Side-chain replacements in a nanobody against DecR

The target was the bacterial DNA-binding transcriptional activator DecR.

Target sequence: MAKHDAASEPLDKFDRAILDLVQRDNTTPLRLMAEQVNLSTAAVQRRIKRMEERGVITGNVAIVDPTAVGRPITIIVEVMAERTSIEALEAMKAHFAVPEVQQCYYVTGEVDFVLVLTVASMQEYQALARRLFAENANVTWFKTIVALDRVKVGLDVPSMPGH

Starting nanobody, numbered sequentially along the chain: EVQLVESGGGVVQPGGSLRLSCAASGFTHPIHVMFWYRQAAGIERELIASIDDGGSIKYVDSVKGRFTISRDNSENTMYLQMNSLRAEDTGLYYCTALFLLGETAFLSEYQLYWGQGTLVTVSS

Computed backbone of the complex, before any changes:
């Protein structure tokens, strides 16, 4: 489904207040959200459904500690591509869409992609890097940067404008 | 400047043999892995064999038992002995090398270089 509606109806203050609450704890009961934003529970529920349908809310998932599930190593990889045609880049994006890759960005600057991976060991990473980068016909260069600490990791987005 | 030069391609009949060579020069960093790729017309490049600096060798299933990769570190040359050639082996064969530019416990940096390719034609 194409996510559209940026031009159809802007988010209002109630939508943004709801977004702040659900981004902090999406198990917050509807009645508590309704109390805090001064709407009925039905109104809060309708707004959440609408934001999901419009693609403002793109998912509802648990956030897991990688260390607790045996994946303590976080790695940042910078990648340069040889060919940057639309077809070549889409193939690269699809190739990088594997479970160990938590994030993949097509970026400006001197490199083409920045990836964030979680792995159980450096041996696992070496095998993965060989498949994703070394054996990738469109990769000309890559750099592995092992994170020493996950200082701040999150996906929450400030939704309130400065007005 | 790094150069990879392939040679040894040519025209052979099915069942025939060829030996490809890849000579690497102009490098200041150690070669971590060398690869052979092939590309048939209208198809993406296919990795077919690799040999790393520890001597570990891998092949794609379609060439196992027919192709043998080897490396002469003293001359920085890689070879691909191709036996029992088939029409499906026709294509442009590329040598690539993965150079390790730097490595610590927490950082590694790699660069890939490609040769120009050598043509192998298997026809009856």
């Amino acid at each position: 489904m194409a996510k559209h509606d940026a031009a159809s109806e802007p988010l209002d203050k109630f939508d943004r207040a709801i977004l702040d609450l659900v981004q902090r704890d999406n198990t917050t009961p509807l009645r508590l959200m309704a109390e805090q934003v001064n709407l009925s529970t039905a109104a809060v529920q309708r707004r959440i459904k609408r934001m999901e349908e419009r693609g403002v809310i793109t998912g509802n998932v648990a956030i897991v500690d990688p260390t607790a599930v045996g994946r303590p190593i976080t790695i940042i990889v910078e990648v340069m591509a040889e060919r940057t045609s639309i077809e070549a880049l889409e193939a690269m994006k699809a190739h990088f869409a594997v479970p160990e890759v938590q994030q993949c960005y097509y970026v400006t600057g001197e490199v083409d992609f920045v990836l964030v991976l979680t792995v159980a060991s450096m041996q696992e990473y070496q095998a993965l890097a060989r498949r994703l980068f070394a054996e990738n016909a469109n990769v000309t260069w890559f750099k592995t940067i092992v994170a020493l600490d996950r200082v701040k990791v999150g996906l929450d987005v400030p939704s309130m404008p400065g007005h | 400047e790094v150069q990879l030069v392939e040679s040894g391609g040519g025209v052979v009949q099915p069942g025939g043999s060829l030996r490809l060579s890849c000579a690497a020069s102009g490098f200041t960093h150690p070669i971590h892995v060398m690869f052979w790729y092939r590309q048939a017309a209208g198809i993406e490049r296919e990795l077919i064999a690799s040999i790393d600096d520890g001597g570990s060798i891998k092949y794609v299933d379609s060439v196992k038992g027919r192709f043998t990769i080897s490396r002469d570190n003293s001359e920085n040359t890689m070879y691909l002995q191709m036996n029992s050639l088939r029409a499906e082996d026709t294509g442009l064969y590329y040598c690539t090398a993965l150079f390790l530019l730097g490595e610590t416990a927490f950082l590694s940096e790699y660069q890939l270089y490609w040769g120009q390719g050598t043509l192998v034609t298997v026809s009856s």

Nothing was measured experimentally, and all structures and binding effects were computational predictions.

Introduced into the starting nanobody, which served as the baseline, Y110E gave a predicted affinity that was severely compromised. In CDR3, Y110 had made a backbone-to-backbone hydrogen bond with target F142 and rested against that residue. With glutamate, the complex could not be modelled reliably, probably because a charged side chain is a poor substitute for a ring beside a phenylalanine.

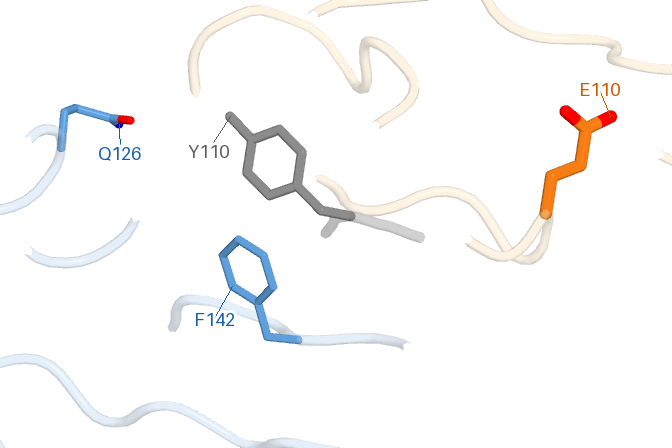
Y110E laid onto the baseline pose near target Q126 and F142, with the old side chain in gray, the new one in orange and target residues in blue. Throughout, dashed lines are the polar contacts of just the one model drawn; the text follows the consensus of the predictions, so the two can differ.

For mutant Y110G, predicted target binding was greatly diminished, and no dependable binding mode emerged. Glycine retains the backbone groups that had bonded to target F142, but it has no side chain to pack there and makes the chain more flexible. Either effect could have undone the pairing.

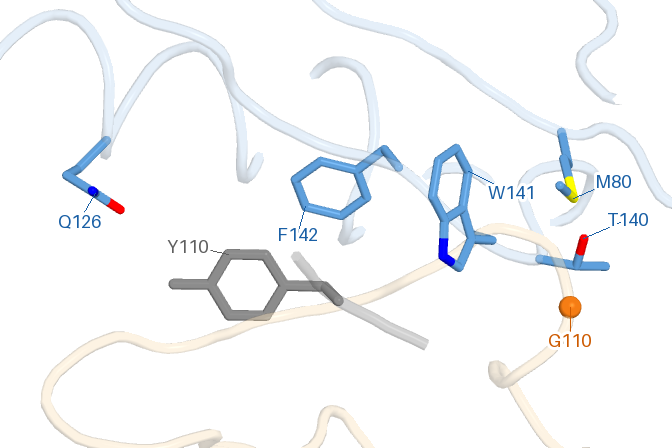
Y110G superimposed on the baseline pose, with target M80, Q126, T140, W141 and F142.

Engineered into the baseline, L112G sharply loosened modelled binding. L112 in CDR3 had lain against target V139 and T140, with a main-chain hydrogen bond to T140. Without the leucine, the nanobody's placement became uncertain, which suggested that its nonpolar bulk helped hold this stretch of backbone against the target.

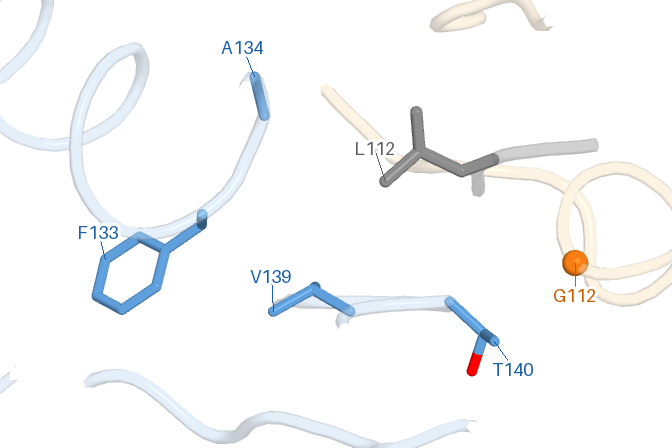
L112G laid onto the baseline pose beside target F133, A134, V139 and T140.

E109W within CDR3 was predicted to strongly disfavor binding. E109 had hydrogen-bonded to target W141 and packed against both W141 and K143, whereas the tryptophan design had no well-defined position on the target. The replacement removed a hydrogen-bond acceptor and a negative charge near a lysine, and the large ring may also have crowded the site.

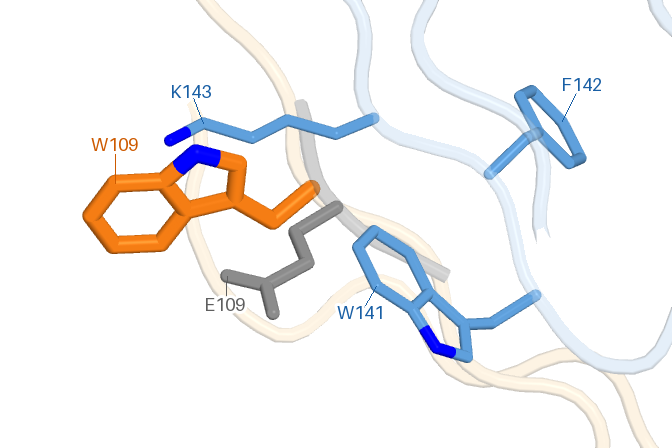
E109W with target W141, F142 and K143.

Placed in CDR3, S108D gave a much weaker computed affinity. S108 had been tied to target T144 by both a backbone hydrogen bond and one involving a side chain. The aspartate design could not be placed with any certainty. A small hydroxyl, able to donate or accept a hydrogen bond, plausibly suited this close approach better than a larger carboxylate.

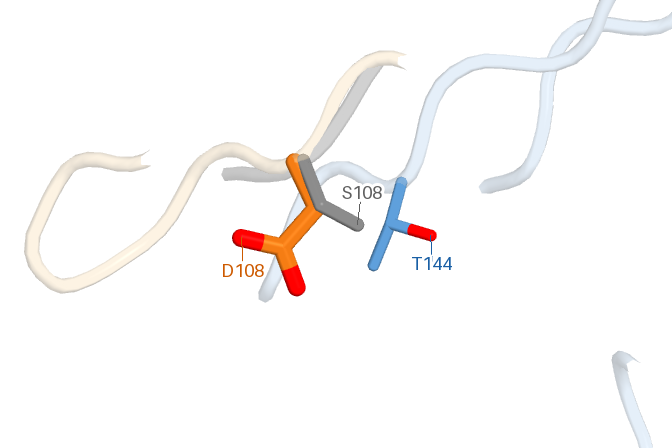
S108D next to target T144.

Mutant L101F showed heavily diminished binding in the prediction. L101 in CDR3 had only grazed target W141, yet phenylalanine left no trustworthy model of the complex. So light a contact did not explain so large a loss, although the rigid ring might have disturbed the shape of the loop.

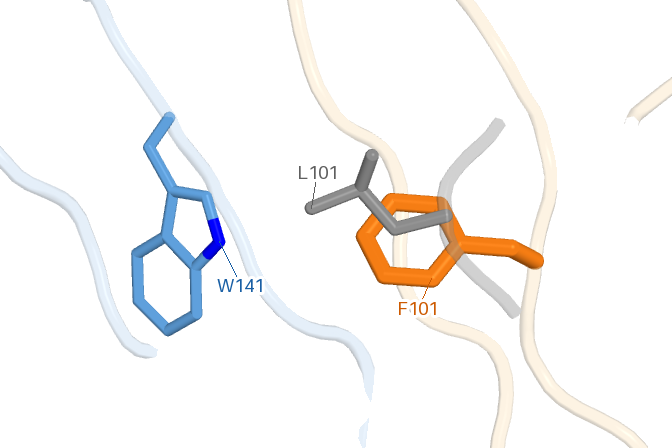
L101F near target W141.

Built into the baseline, Y110V loosened predicted binding by a wide margin. The backbone bond and packing between Y110 and target F142 gave way to an unresolved arrangement. Valine is hydrophobic and generally at home in strands, so those properties alone appeared insufficient without the reach or flat face of tyrosine.

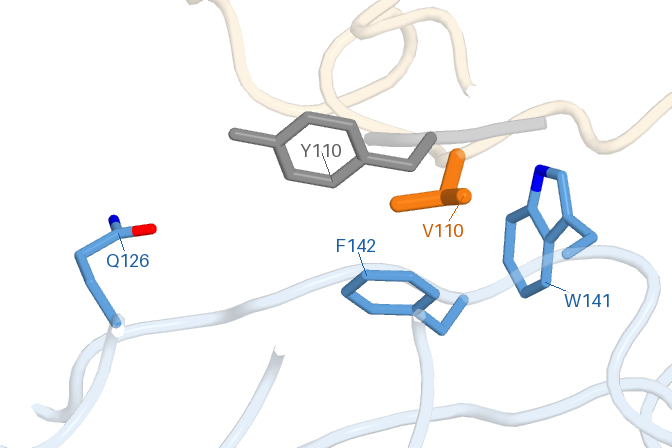
Y110V overlaid on the baseline pose, with target Q126, W141 and F142.

S50Q within CDR2 strongly disfavored modelled binding. S50 had made only marginal contact with R130 on a target helix, and the glutamine design found no convincing fit. The contacts gave no clear cause, but a longer side chain might have intruded on the salt bridge between binder D52 and target R130. The starting nanobody remained the baseline.

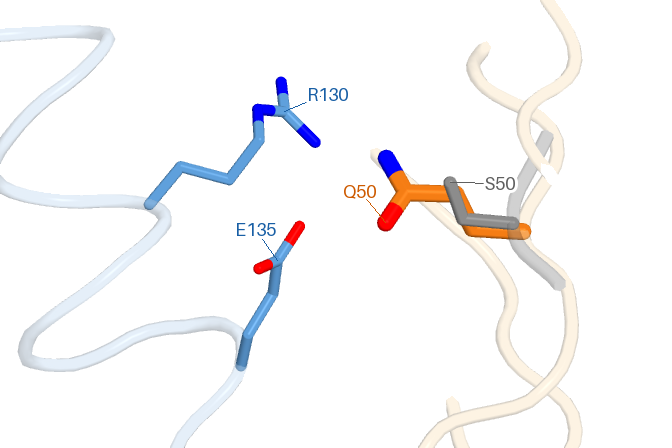
S50Q with target R130 and E135.

Introduced into CDR1, V33I gave an improved predicted affinity. Both valine and isoleucine packed against target R130, so the partner was unchanged. Isoleucine keeps the branched shape of valine and adds one carbon, which may have fitted more snugly along the nonpolar part of the arginine. This design became the baseline.

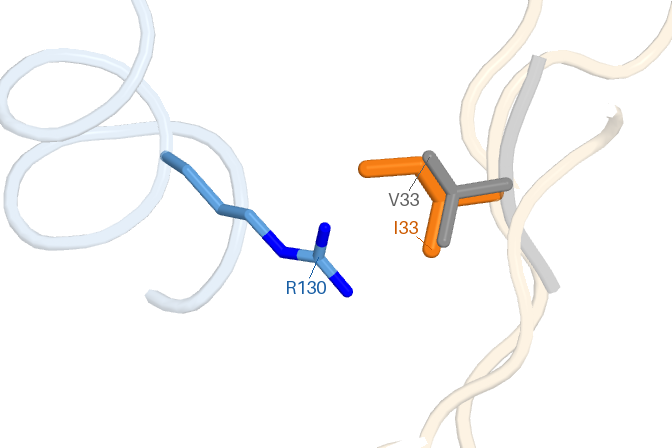
V33I beside target R130.

For mutant F106E, computed target binding was diminished. F106 in CDR3 had covered target V146 and L148 while forming a backbone hydrogen bond with V146. Glutamate kept that bond and the L148 contact but no longer packed against V146. These aliphatic residues probably preferred a broad nonpolar ring to a charge, and F106 was retained.

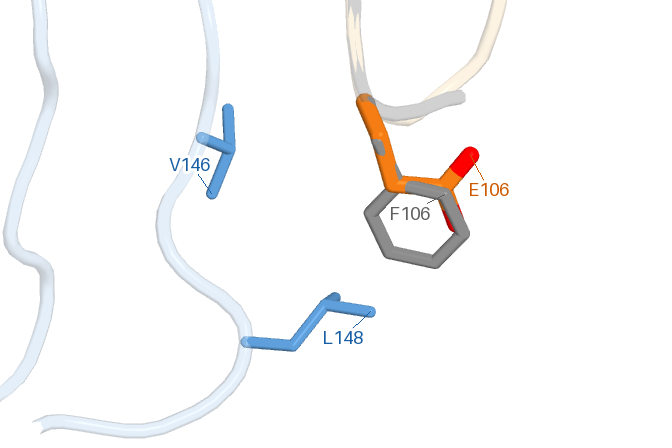
F106E with target V146 and L148.

Engineered into the V33I baseline, G102R tightened predicted binding. G102 in CDR3 had made no lasting contact with the target, and the arginine sat near target K143, another positive charge. That proximity should be repulsive and did not account for the gain. One possibility was that replacing glycine restricted the loop in a useful way. G102R was carried forward with V33I.

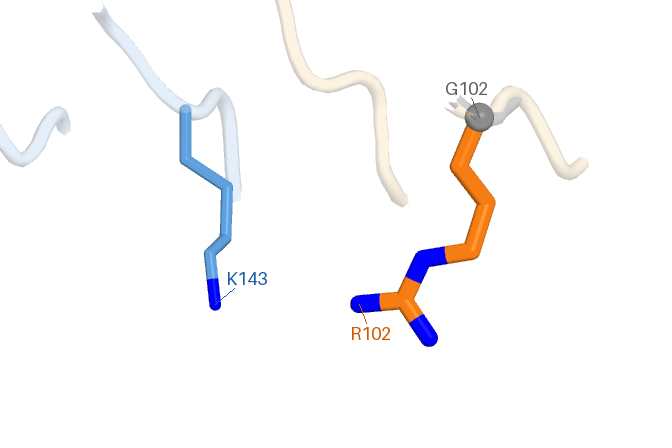
G102R near target K143.

K58R in the nanobody's CDR2 had a neutral influence on modelled binding. In the baseline, K58 formed a salt bridge with target E135 while lying close to the positive target R130. Arginine lost the bridge and gained packing against R130, with the like charges still close. The changes may have roughly cancelled, and the baseline kept K58.

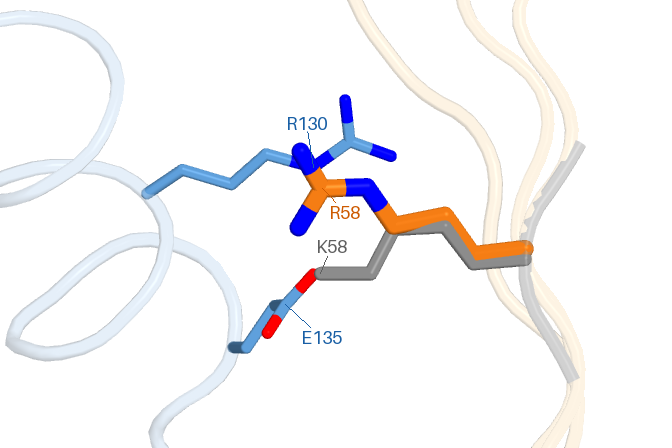
K58R with target R130 and E135.

Introduced into the binder, E109Y left the expected affinity badly compromised. The glutamate's hydrogen bond to target W141 and its packing against W141 and K143 were not replaced by any reliable interface. As with tryptophan, an aromatic neighbor on the target seemed insufficient reason to exchange this acidic side chain for a ring.

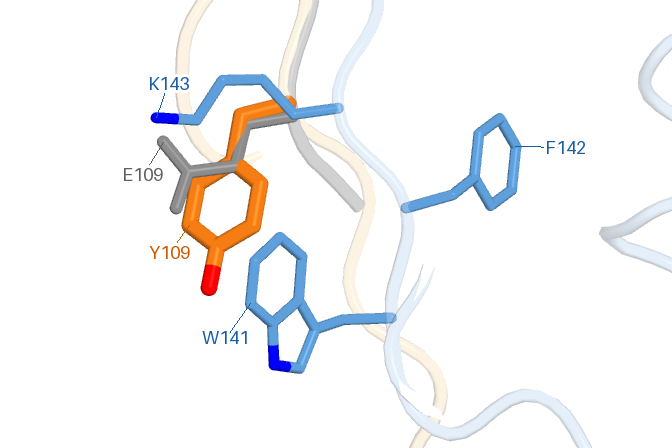
E109Y among target W141, F142 and K143.

In mutant R102T, predicted target binding was preserved. Threonine removed the positive charge near target K143 and made no persistent target contact of its own. That such different side chains performed alike suggested that the earlier gain came from losing glycine, with little owed to arginine in particular. R102 stayed in the baseline.

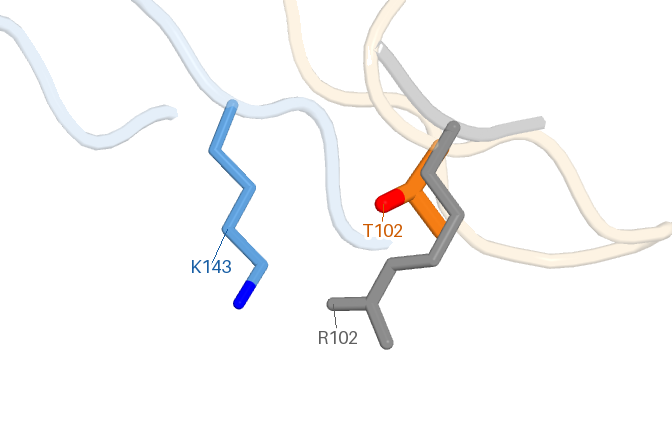
R102T near target K143.

Built into the baseline, Q111Y loosened computed binding. Q111 in CDR3 had hydrogen-bonded to the backbone of target T140 and leaned on W141. Tyrosine packed against both but lost the hydrogen bond, and binder framework residue Y37 also lost its bond to the backbone of target E135. The stiff ring may have shifted how the nanobody sat, and the replacement was not kept.

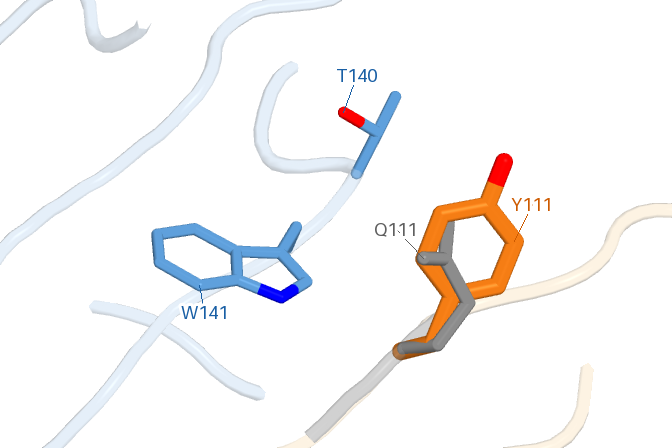
Q111Y with target T140 and W141.

Q111R at the same CDR3 position favored predicted binding. Arginine stayed against target W141 but also gave up the bond to T140, so that bond appeared dispensable. Elsewhere, binder R45 lost a salt bridge with target E82. These losses did not explain the improvement, though a flexible cation can interact well with a tryptophan ring. Q111R joined V33I and G102R in the baseline.

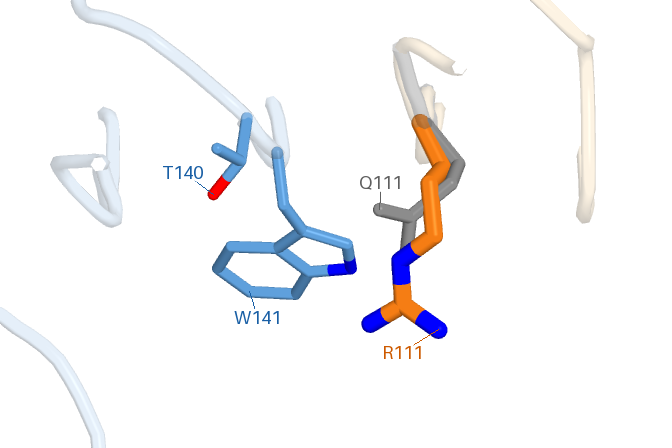
Q111R with target T140 and W141.

Placed in CDR2, D52W gave a far poorer predicted affinity. D52 had formed a salt bridge with target R130, and with tryptophan no credible bound arrangement was found. The replacement probably deprived R130 of its countercharge while forcing a bulky ring into its surroundings.

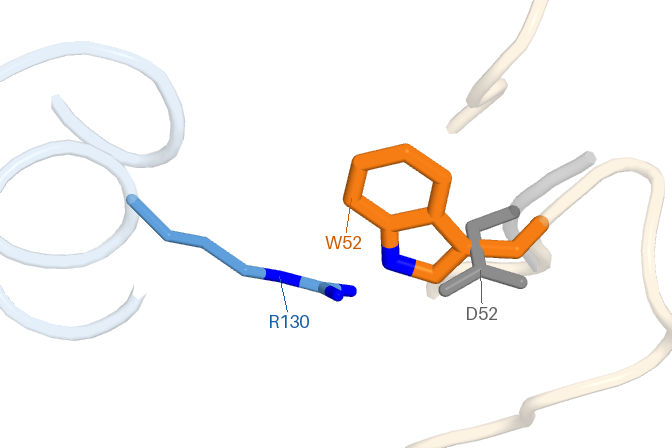
D52W laid onto the baseline pose beside target R130.

For mutant Y110L, modelled target binding was drastically diminished, and the nanobody's position could not be established. Even a sizeable hydrophobic residue did not stand in for tyrosine against target F142. Together with glutamate, glycine and valine, this pointed to a need for the aromatic ring, although no design separated the ring's role from that of its hydroxyl.

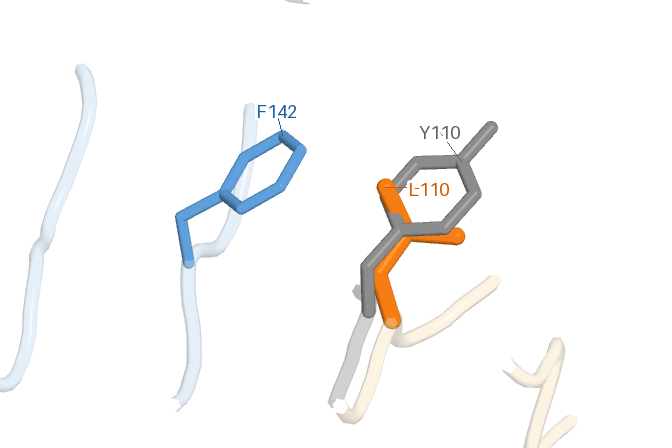
Y110L superimposed on the baseline pose beside target F142.

The best design overall carried V33I, G102R and Q111R. It was predicted to bind far better than the starting nanobody, and its interface was modelled with confidence.

Final sequence: EVQLVESGGGVVQPGGSLRLSCAASGFTHPIHIMFWYRQAAGIERELIASIDDGGSIKYVDSVKGRFTISRDNSENTMYLQMNSLRAEDTGLYYCTALFLLRETAFLSEYRLYWGQGTLVTVSS

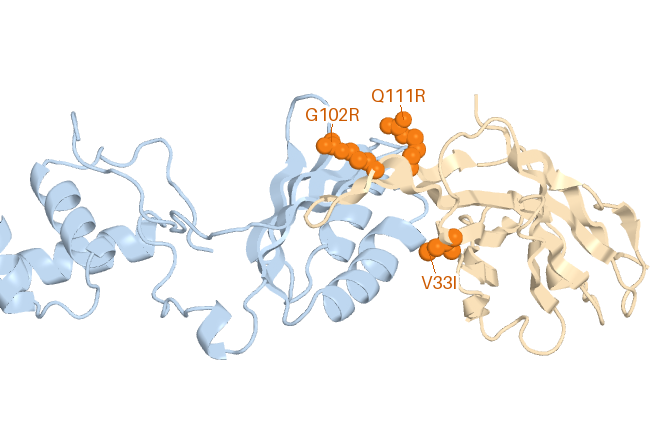
The whole final complex, with the target in pale blue, the binder in pale orange and the side chains from V33I, G102R and Q111R as orange spheres.

The predictions favored a binder whose CDR3 ran along the DecR strand from T140 to V146, with binder F106, S108, Y110 and L112 making backbone hydrogen bonds to target V146, T144, F142 and T140, respectively. Side chains mattered at each of these binder positions: a nonpolar ring at 106, a small hydroxyl at 108, tyrosine at 110 and hydrophobic bulk at 112. Between them, target W141 was best served by glutamate at binder position 109 and arginine at 111. At binder position 102, arginine and threonine both appeared preferable to glycine.

On the neighboring helix, the predictions favored surrounding target R130 with binder I33 for packing, D52 for a salt bridge and the small S50, which hydrogen-bonded to it in the final model. Lysine and arginine did about equally well at binder position 58. Binder F35, Y37, L47 and W114 covered target A134, E135 and A137, but were not varied. The binder replacements to avoid, by these predictions, were acids at 106 or 108, aromatic rings at 52, 101, 109 or 111, glutamine at 50, glycine at 112 and non-aromatic residues at 110.